Changing a nanobody's interface with Kurthia thioredoxin

The target was thioredoxin from Kurthia, with this sequence: MSILHITNPQQINEQVATNKMVVLNFWATWCGPCRMFAEVLEQLDDNNDDIQVLKVNVDEHPEISEKFDVMGIPHTRVILNNSMYEPLVGHIPLEQLEPMLRSEIDGQ

The starting nanobody, numbered sequentially along its chain, was: QVQLVESGGGSVQAGGSLRLSCAASGQTLSISLMGWFRQAPGKEREGVAALLTNSGKTYYADSVKGRFTVSLDNAKNTVYLQMNSLKPEDTALYYCAADDLNFNLTLEPGEYDYWGQGTQVTVSA

Backbone model:
């Protein structure tokens, strides 16, 4: 799958409808930890056909960021089926993130 | 920026059926959650049924399970509530509600940003 950069809120709704898991990441160009986490998200997307990564630039889309109560970045929301999980804040290494997400998908 | 308009309310004898409609208009493309609520005189507003527009998944209050069915016509941005086997206890003002970018299937009224004006349902014994 390819990482999708969100340009409007309808795209989020569409991707949640068509993917088992959505990983919605809020970021900005000035955010150093966001740049490190972007590499983790690329690998996550490359490794997992059942996970769609969506990225929202908070400077371009403050209205979307407000809806998800984004207070700091990187900020990540995981949506699996009918459930939106509590936020994951900050950089998380792939070795920690990927097993956590696989456990949720496989354990449901 | 979203308007919800309910219709289909009325009076019916116990055991009868009614179908409520809720048409959504305005900036509807990010709406992900729609629901039906009701309020009887002297009571708190309560959730009846909810639907996620992306998956079609539904959730019902225990008091209406098996009797009420919520459904969606995506082409018309219209949600329906089919109410069968109606009881006097179902008498209430019924509200349509919606929220954008909310993917939790819930009957909590505080989770919904947009509300209709309501349509009255009266069930006689």
């Amino acid at each position: 799958m390819s990482i999708l950069h969100i340009t409007n809120p309808q795209q989020i709704n569409e991707q949640v409808a068509t993917n088992k898991m959505v990983v919605l990441n809020f970021w900005a160009t000035w955010c150093g930890p966001c740049r490190m986490f972007a590499e983790v998200l690329e690998q996550l997307d490359d490794n997992n056909d059942d996970i769609q990564v969506l990225k929202v630039n908070v400077d371009e889309h403050p209205e979307i960021s407000e809806k998800f109560d984004v207070m700091g970045i990187p900020h990540t929301r995981v949506i699996l089926n009918n459930s939106m999980y509590e936020p994951l804040v900050g950089h998380i290494p792939l070795e920690q993130l990927e097993p956590m997400l696989r456990s949720e998908i496989d354990g449901q | 920026q979203v308007q919800l308009v309910e219709s289909g309310g009325g009076s019916v004898q116990a055991g009868g059926s009614l179908r409520l409609s809720c048409a959504a208009s305005g900036q509807t493309l990010s709406i992900s959650l729609m629901g039906w609520f009701r309020q009887a005189p002297g009571k708190e507003r309560e959730g009846v049924a909810a639907l996620l527009t992306n998956s079609g998944k539904t959730y019902y209050a225990d008091s209406v399970k098996g009797r009420f069915t919520v459904s969606l016509d995506n082409a018309k941005n219209t949600v329906y509530l089919q109410m069968n086997s109606l009881k006097p206890e179902d008498t209430a003002l019924y509200y349509c509600a919606a929220d954008d970018l909310n993917f939790n299937l819930t009957l909590e009224p505080g989770e919904y940003d947009y509300w209709g004006q309501g349509t009255q349902v009266t069930v006689s014994a």

All structures and binding effects described here are model predictions, and experiments might show something different.

1. L52F, in CDR2 of the nanobody, was predicted to diminish binding greatly. The original leucine rested against N82, in a loop of the target, but with phenylalanine the complex could not be modelled reliably. A large, rigid ring may have been hard to fit beside this polar residue. The starting sequence remained the best design so far.

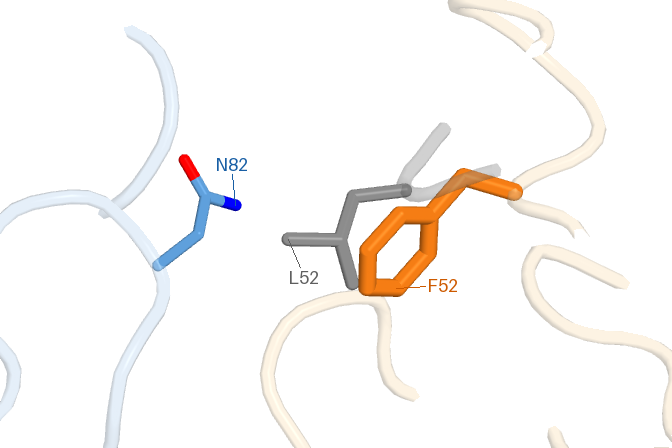
L52F beside target N82, with the old side chain in gray, the new one in orange and target residues in blue. The close-ups each come from a single predicted structure, whose polar contacts are dashed; the text goes by what most predictions agree on, which may be fewer bonds.

2. The design with F103I, in CDR3, was a far poorer predicted binder and was set aside. F103 lay against the target's helical I12, N13 and V16 and against I79 on a strand, a mostly nonpolar patch. With isoleucine, no dependable binding arrangement emerged. Both side chains are hydrophobic, so the patch probably needed the reach and flat face of the ring, which a shorter, branched side chain could not supply.

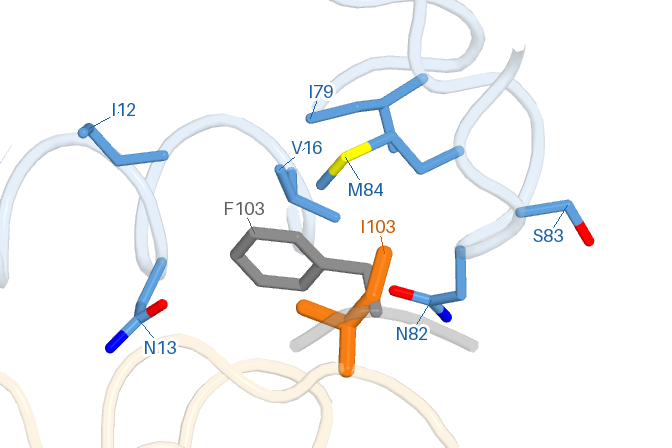
F103I with target I12, N13, V16, I79 and N82 to M84.

3. D99H, also in CDR3, was predicted to diminish binding. The aspartate had formed a salt bridge with the target's K67, whereas histidine made no lasting contact. The neighboring binder residue D100 also lost its backbone hydrogen bond to K67. Removing a negative charge probably loosened the loop's hold on this lysine, and the change was dropped.

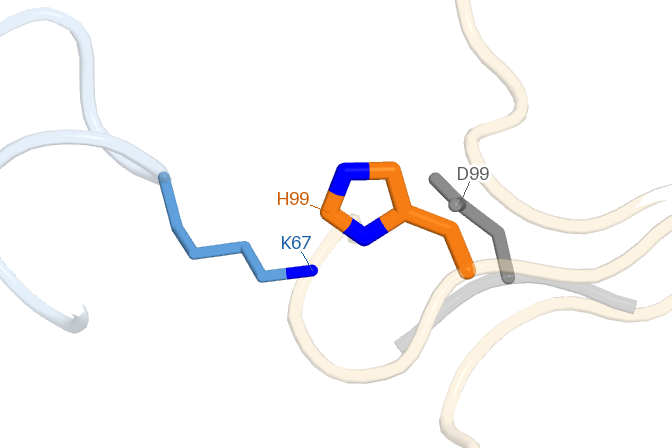
D99H and target K67.

4. With N54S in CDR2, predicted binding was essentially unchanged. Serine kept the asparagine's contact with the target's A17 and added a hydrogen bond to N82, while the backbone of binder S30 gained one to target N13. These additions brought no clear advantage, perhaps because exposed polar groups must give up bonds to water to bond with each other. N54 was retained.

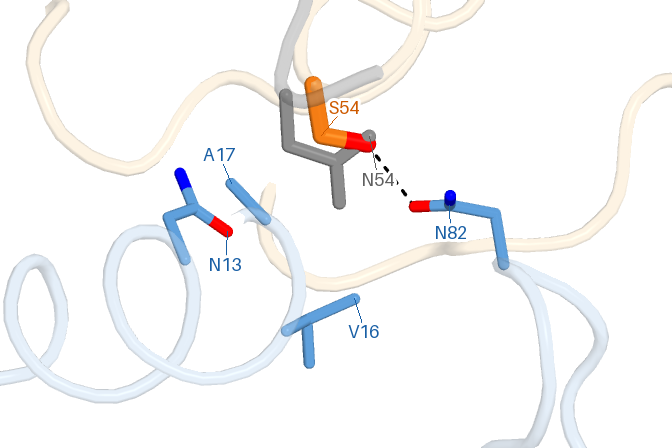
N54S among target N13, V16, A17 and N82.

5. N104G, in CDR3, gave a better predicted binder. The asparagine had hydrogen-bonded to the backbone of target M84; glycine instead made a backbone-to-backbone hydrogen bond with N82, and the nanobody shifted on the target. In CDR1, L29 and S30 lost their contacts with target Q10 and P9, respectively, and I31 lost its backbone bond to N13. In exchange, the S30 backbone bonded to Q10, and S32 to both Q10 and N13. Glycine's flexibility may have allowed this rearrangement, so the gain need not have arisen at position 104 itself. This became the best design so far.

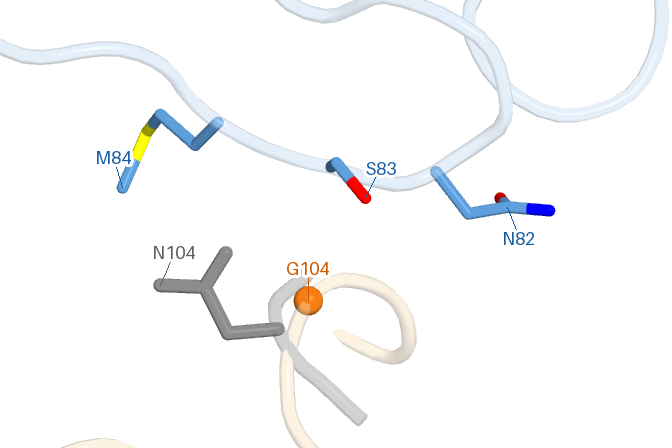
N104G beside the target loop residues N82, S83 and M84.

6. Added to the N104G design, D99A was predicted to diminish binding. Alanine could not replace the salt bridge to target K67, and the nanobody moved again. Binder S30 and S32 lost their new hydrogen bonds, while L29 gained contacts with target Q10 and N13, and N54 with A17. As with histidine, losing the charge was a plausible cause, although the movement of CDR1 may also have contributed. The change was not kept.

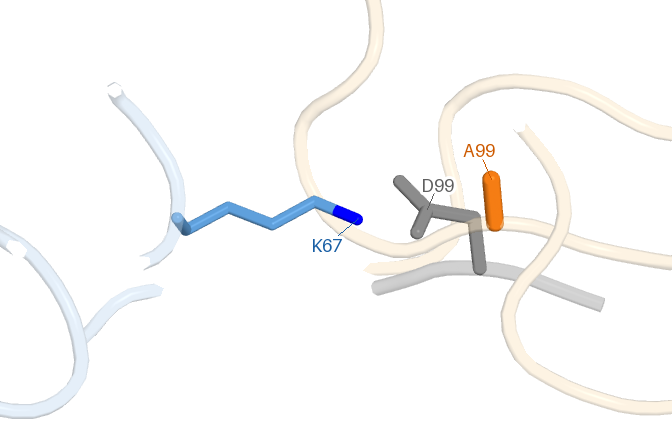
D99A and target K67.

7. The CDR3 combination L101E/F103Y/D113Y yielded a much poorer predicted binder, with no trustworthy model of the complex. In the best design so far, L101 nestled against the target's P9, K67 and F68, F103 touched I12, V16, I79 and N82, and D113 formed a salt bridge with K67. The changes brought a charge and a hydroxyl to largely nonpolar surfaces and removed an ion pair. Any of these could have been costly, and all were discarded.

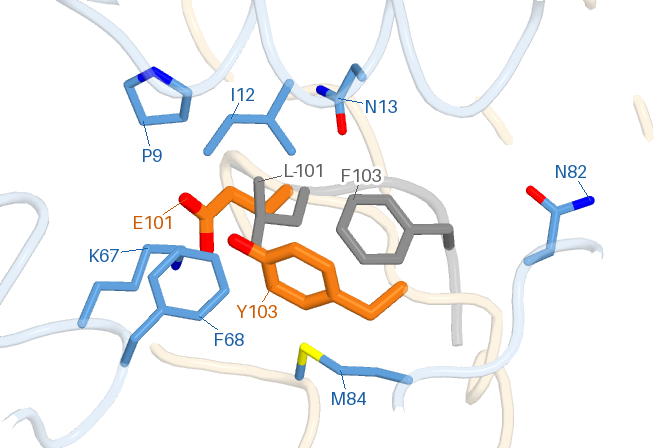
F103Y and L101E, overlaid on the earlier design's pose, with target residues including P9, I12, K67, F68 and M84.

8. S30G/D99G/D100G was predicted to diminish binding sharply. In CDR1, the S30 backbone had bonded to target Q10. In CDR3, D99 had paired with K67, and D100 had touched P9 while bonding through its backbone to Q10 and N13. The glycine variant could not be placed on the target with confidence. Glycine retains a backbone but removes the side chain and adds flexibility, so the loops may have lost shape as well as charge. The N104G design stayed in place.

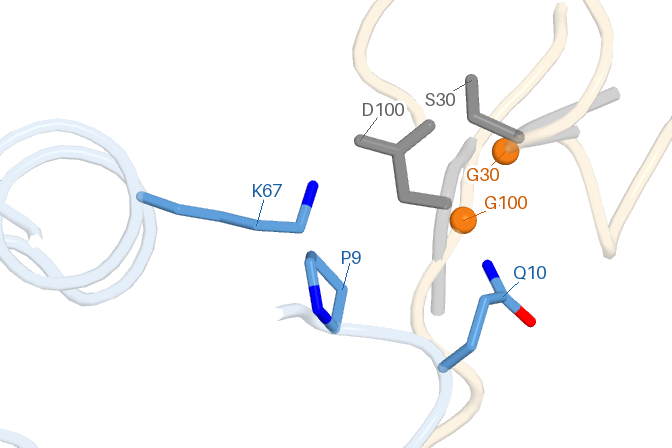
D100G and S30G, overlaid on the earlier design's pose, near target P9, Q10 and K67.

9. L105P, in CDR3, left predicted binding about where it was. Neither leucine nor proline touched the target consistently. Proline restricts the backbone and cannot donate a backbone hydrogen bond, but the loop apparently tolerated this at a position outside the contact surface. The change was not carried forward.

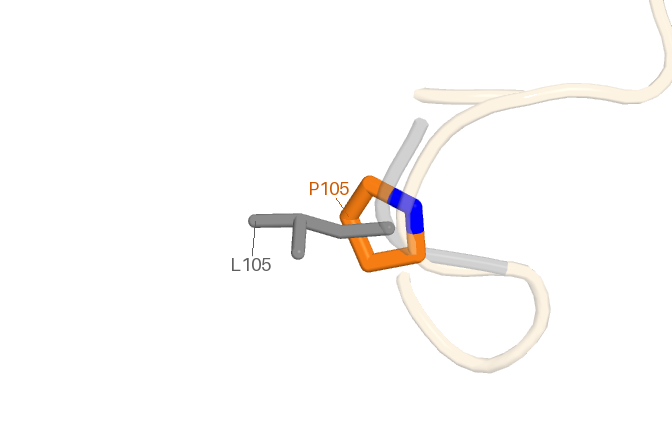
L105P, with no target residue near enough to be shown.

10. F103H produced a far poorer predicted binder and was rejected. The phenylalanine's contacts with target I12, V16, I79 and N82 gave way to an uncertain placement of the nanobody. Histidine is aromatic, but its smaller, polar ring was probably a poor match for these mainly aliphatic side chains. Together with F103I, this suggested that the site needed both ring shape and nonpolar character.

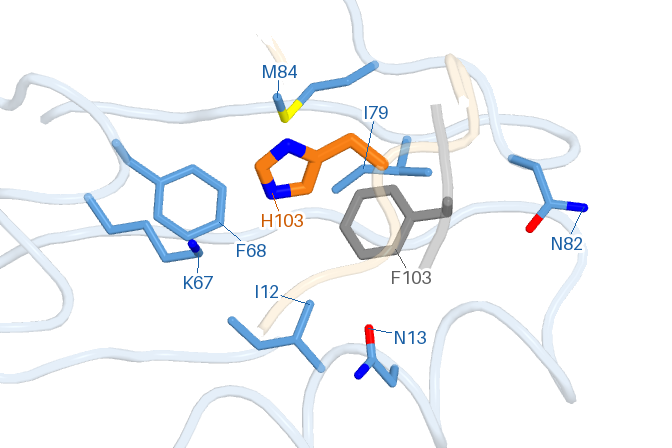
F103H, overlaid on the earlier design's pose, with target residues including I12, N13, I79, N82 and M84.

11. For L101F, the prediction was greatly diminished binding. Phenylalanine kept the leucine's contacts with target P9, K67 and F68 and also reached I12, so the contacts alone did not explain the loss. The larger ring may have crowded a space suited to leucine; touching more of the target did not imply a better fit. L101 was retained.

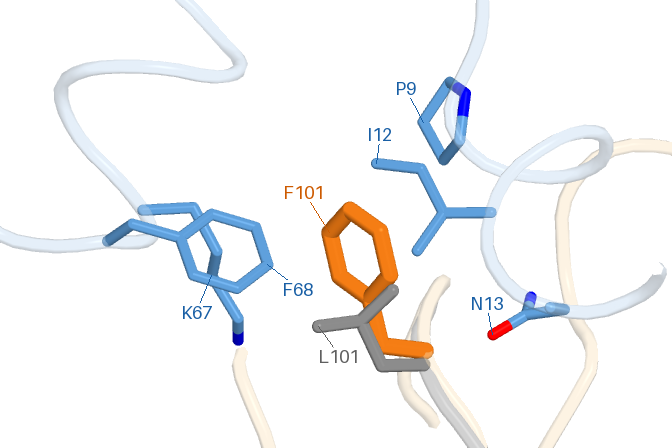
L101F among target P9, I12, N13, K67 and F68.

12. The design carrying S30L/N102Y/F103Y was a much poorer predicted binder. Binder S30 had made a backbone bond to target Q10, N102 in CDR3 had leaned on N13 and bonded to it through its backbone, and F103 had covered the patch around V16 and I79. With every changed side chain enlarged, no reliable complex was found. Crowding or burial of a tyrosine hydroxyl could have been responsible, but the effects could not be separated. None of the changes was kept.

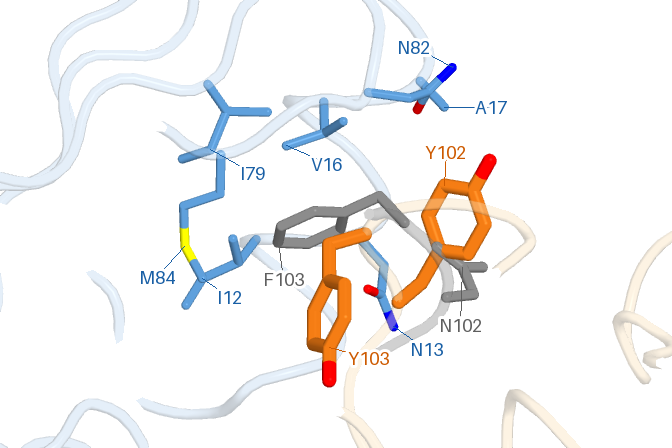
F103Y and N102Y, overlaid on the earlier design's pose, with target residues including I12, N13, V16, A17 and I79.

13. S32T/N102L/F103L was predicted to diminish binding severely, and its position on the target was doubtful. Binder S32 had hydrogen-bonded to target Q10 and N13, and threonine kept the hydroxyl while adding a methyl group. The leucines replaced a polar neighbor of N13 and the ring at position 103. Loss of that ring would fit the earlier single changes, though the other substitutions may have shared the blame. The N104G design remained the best so far.

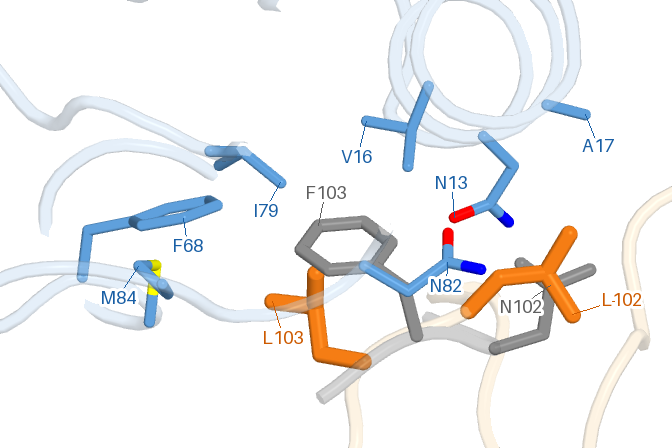
F103L and N102L with target residues including N13, V16, A17, I79 and M84.

14. L52N/D99A/D100E was predicted to boost binding. In CDR2, N52 reached target N82, which L52 had no longer touched steadily. A99 gave up the salt bridge to K67, while E100 bonded to K67 through its backbone in place of D100's contacts with P9, Q10 and N13. The nanobody shifted: S30 and S32 lost their hydrogen bonds, S30 returned to target P9, and L29 touched Q10 and made a backbone bond to N13. Since D99A alone had been unfavorable, one or both of its companions apparently compensated. Asparagine may have suited the polar N82, or the longer glutamate may have helped the loop settle near K67. All three changes were carried forward.

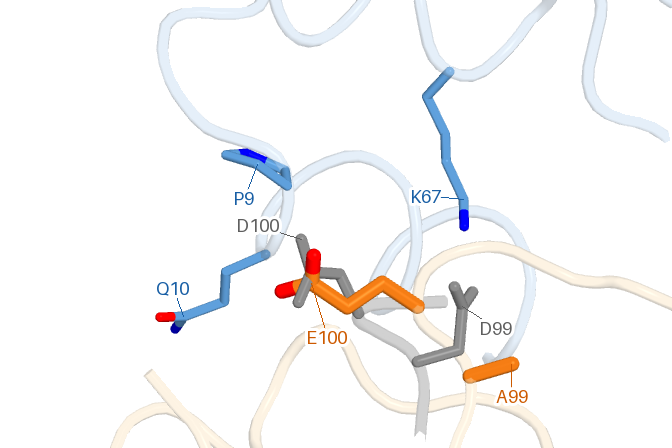
D100E and D99A with target P9, Q10 and K67.

15. Built on that design, S30F/I31L/E100D was a far poorer predicted binder and gave no dependable complex. Binder S30 had sat against target P9, while the backbones of I31 and E100 had bonded to N13 and K67, respectively. Phenylalanine may have been too bulky beside P9. The subtler changes could also have mattered, because side chains influence where a backbone lies. The design from the previous step was retained.

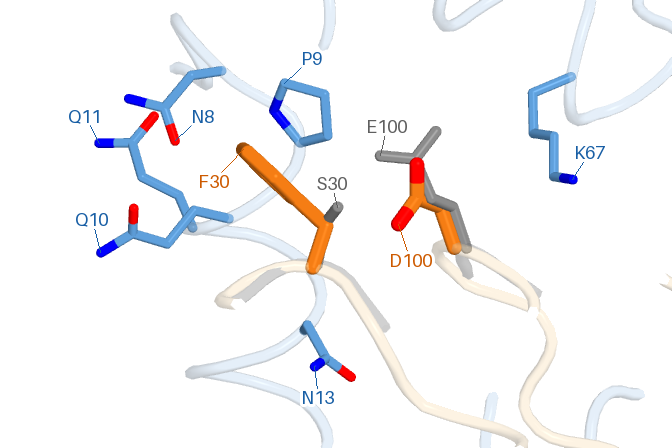
S30F and E100D, overlaid on the earlier design's pose, near target N8 to Q11, N13 and K67.

16. K57S/G104N/E111K gave a better predicted binder and was adopted. In CDR2, K57 had only grazed target N81, and serine made no steady contact; nor did either residue at CDR3 position 111. G104 had by now been only brushing target N82, whereas the restored asparagine hydrogen-bonded to S83 and the M84 backbone and lay against M84. Binder S55 gained contact with N82, while L101 lost contact with K67, and F103 with I12 and N13. The hold of N104 on the target loop offered a plausible explanation, but it was not tested separately. The earlier gain from N104G suggested that this position's preference depended on the rest of the interface.

This last design was the best overall, a far better predicted binder than the start, with a confidently modelled interface. It carried L52N/K57S/D99A/D100E/E111K, with position 104 back at asparagine.

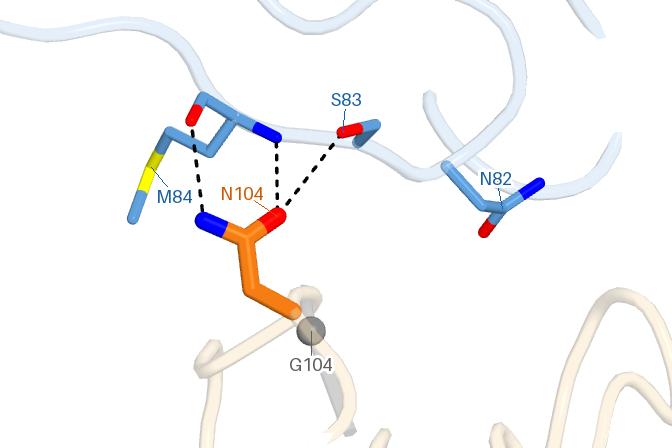
G104N beside target N82, S83 and M84.

The final sequence was: QVQLVESGGGSVQAGGSLRLSCAASGQTLSISLMGWFRQAPGKEREGVAALNTNSGSTYYADSVKGRFTVSLDNAKNTVYLQMNSLKPEDTALYYCAAAELNFNLTLEPGKYDYWGQGTQVTVSA

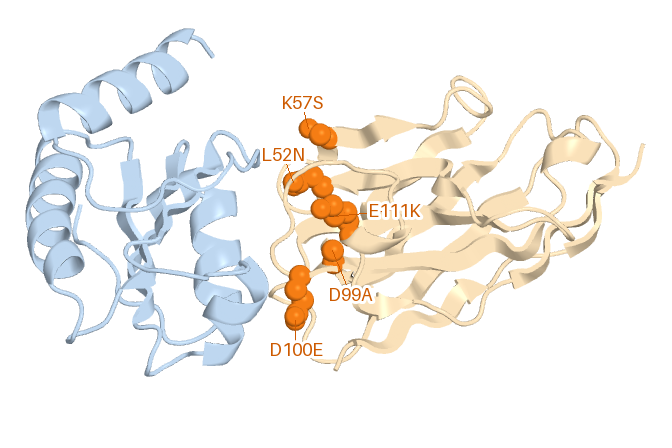
The whole final complex, with the target in pale blue, the nanobody in pale orange and the side chains that differ from the start as orange spheres.

The predictions favored a closely fitted hydrophobic core in CDR3: leucine at binder position 101 against target P9, I12, N13 and F68, and phenylalanine at 103 against V16, I79 and M84. Enlarging L101 to phenylalanine, or replacing F103 with isoleucine or histidine, was strongly disfavored, as was every combination that altered either residue.

Around this core, the predictions favored modestly sized polar side chains facing the target's N82 to M84 loop, namely N52, N54, S55 and N104. Serine was tolerated at 54 and glycine helped at 104 in one setting, but a phenylalanine at 52 was best avoided. In CDR1, L29, S30 and I31 met the target helix at P9, Q10 and N13, using backbone hydrogen bonds to N13; combinations that enlarged S30 or made it glycine fared poorly. Target K67 was held by a salt bridge from D113 and a backbone bond from E100, and the predictions favored giving up D99 only alongside compensating changes.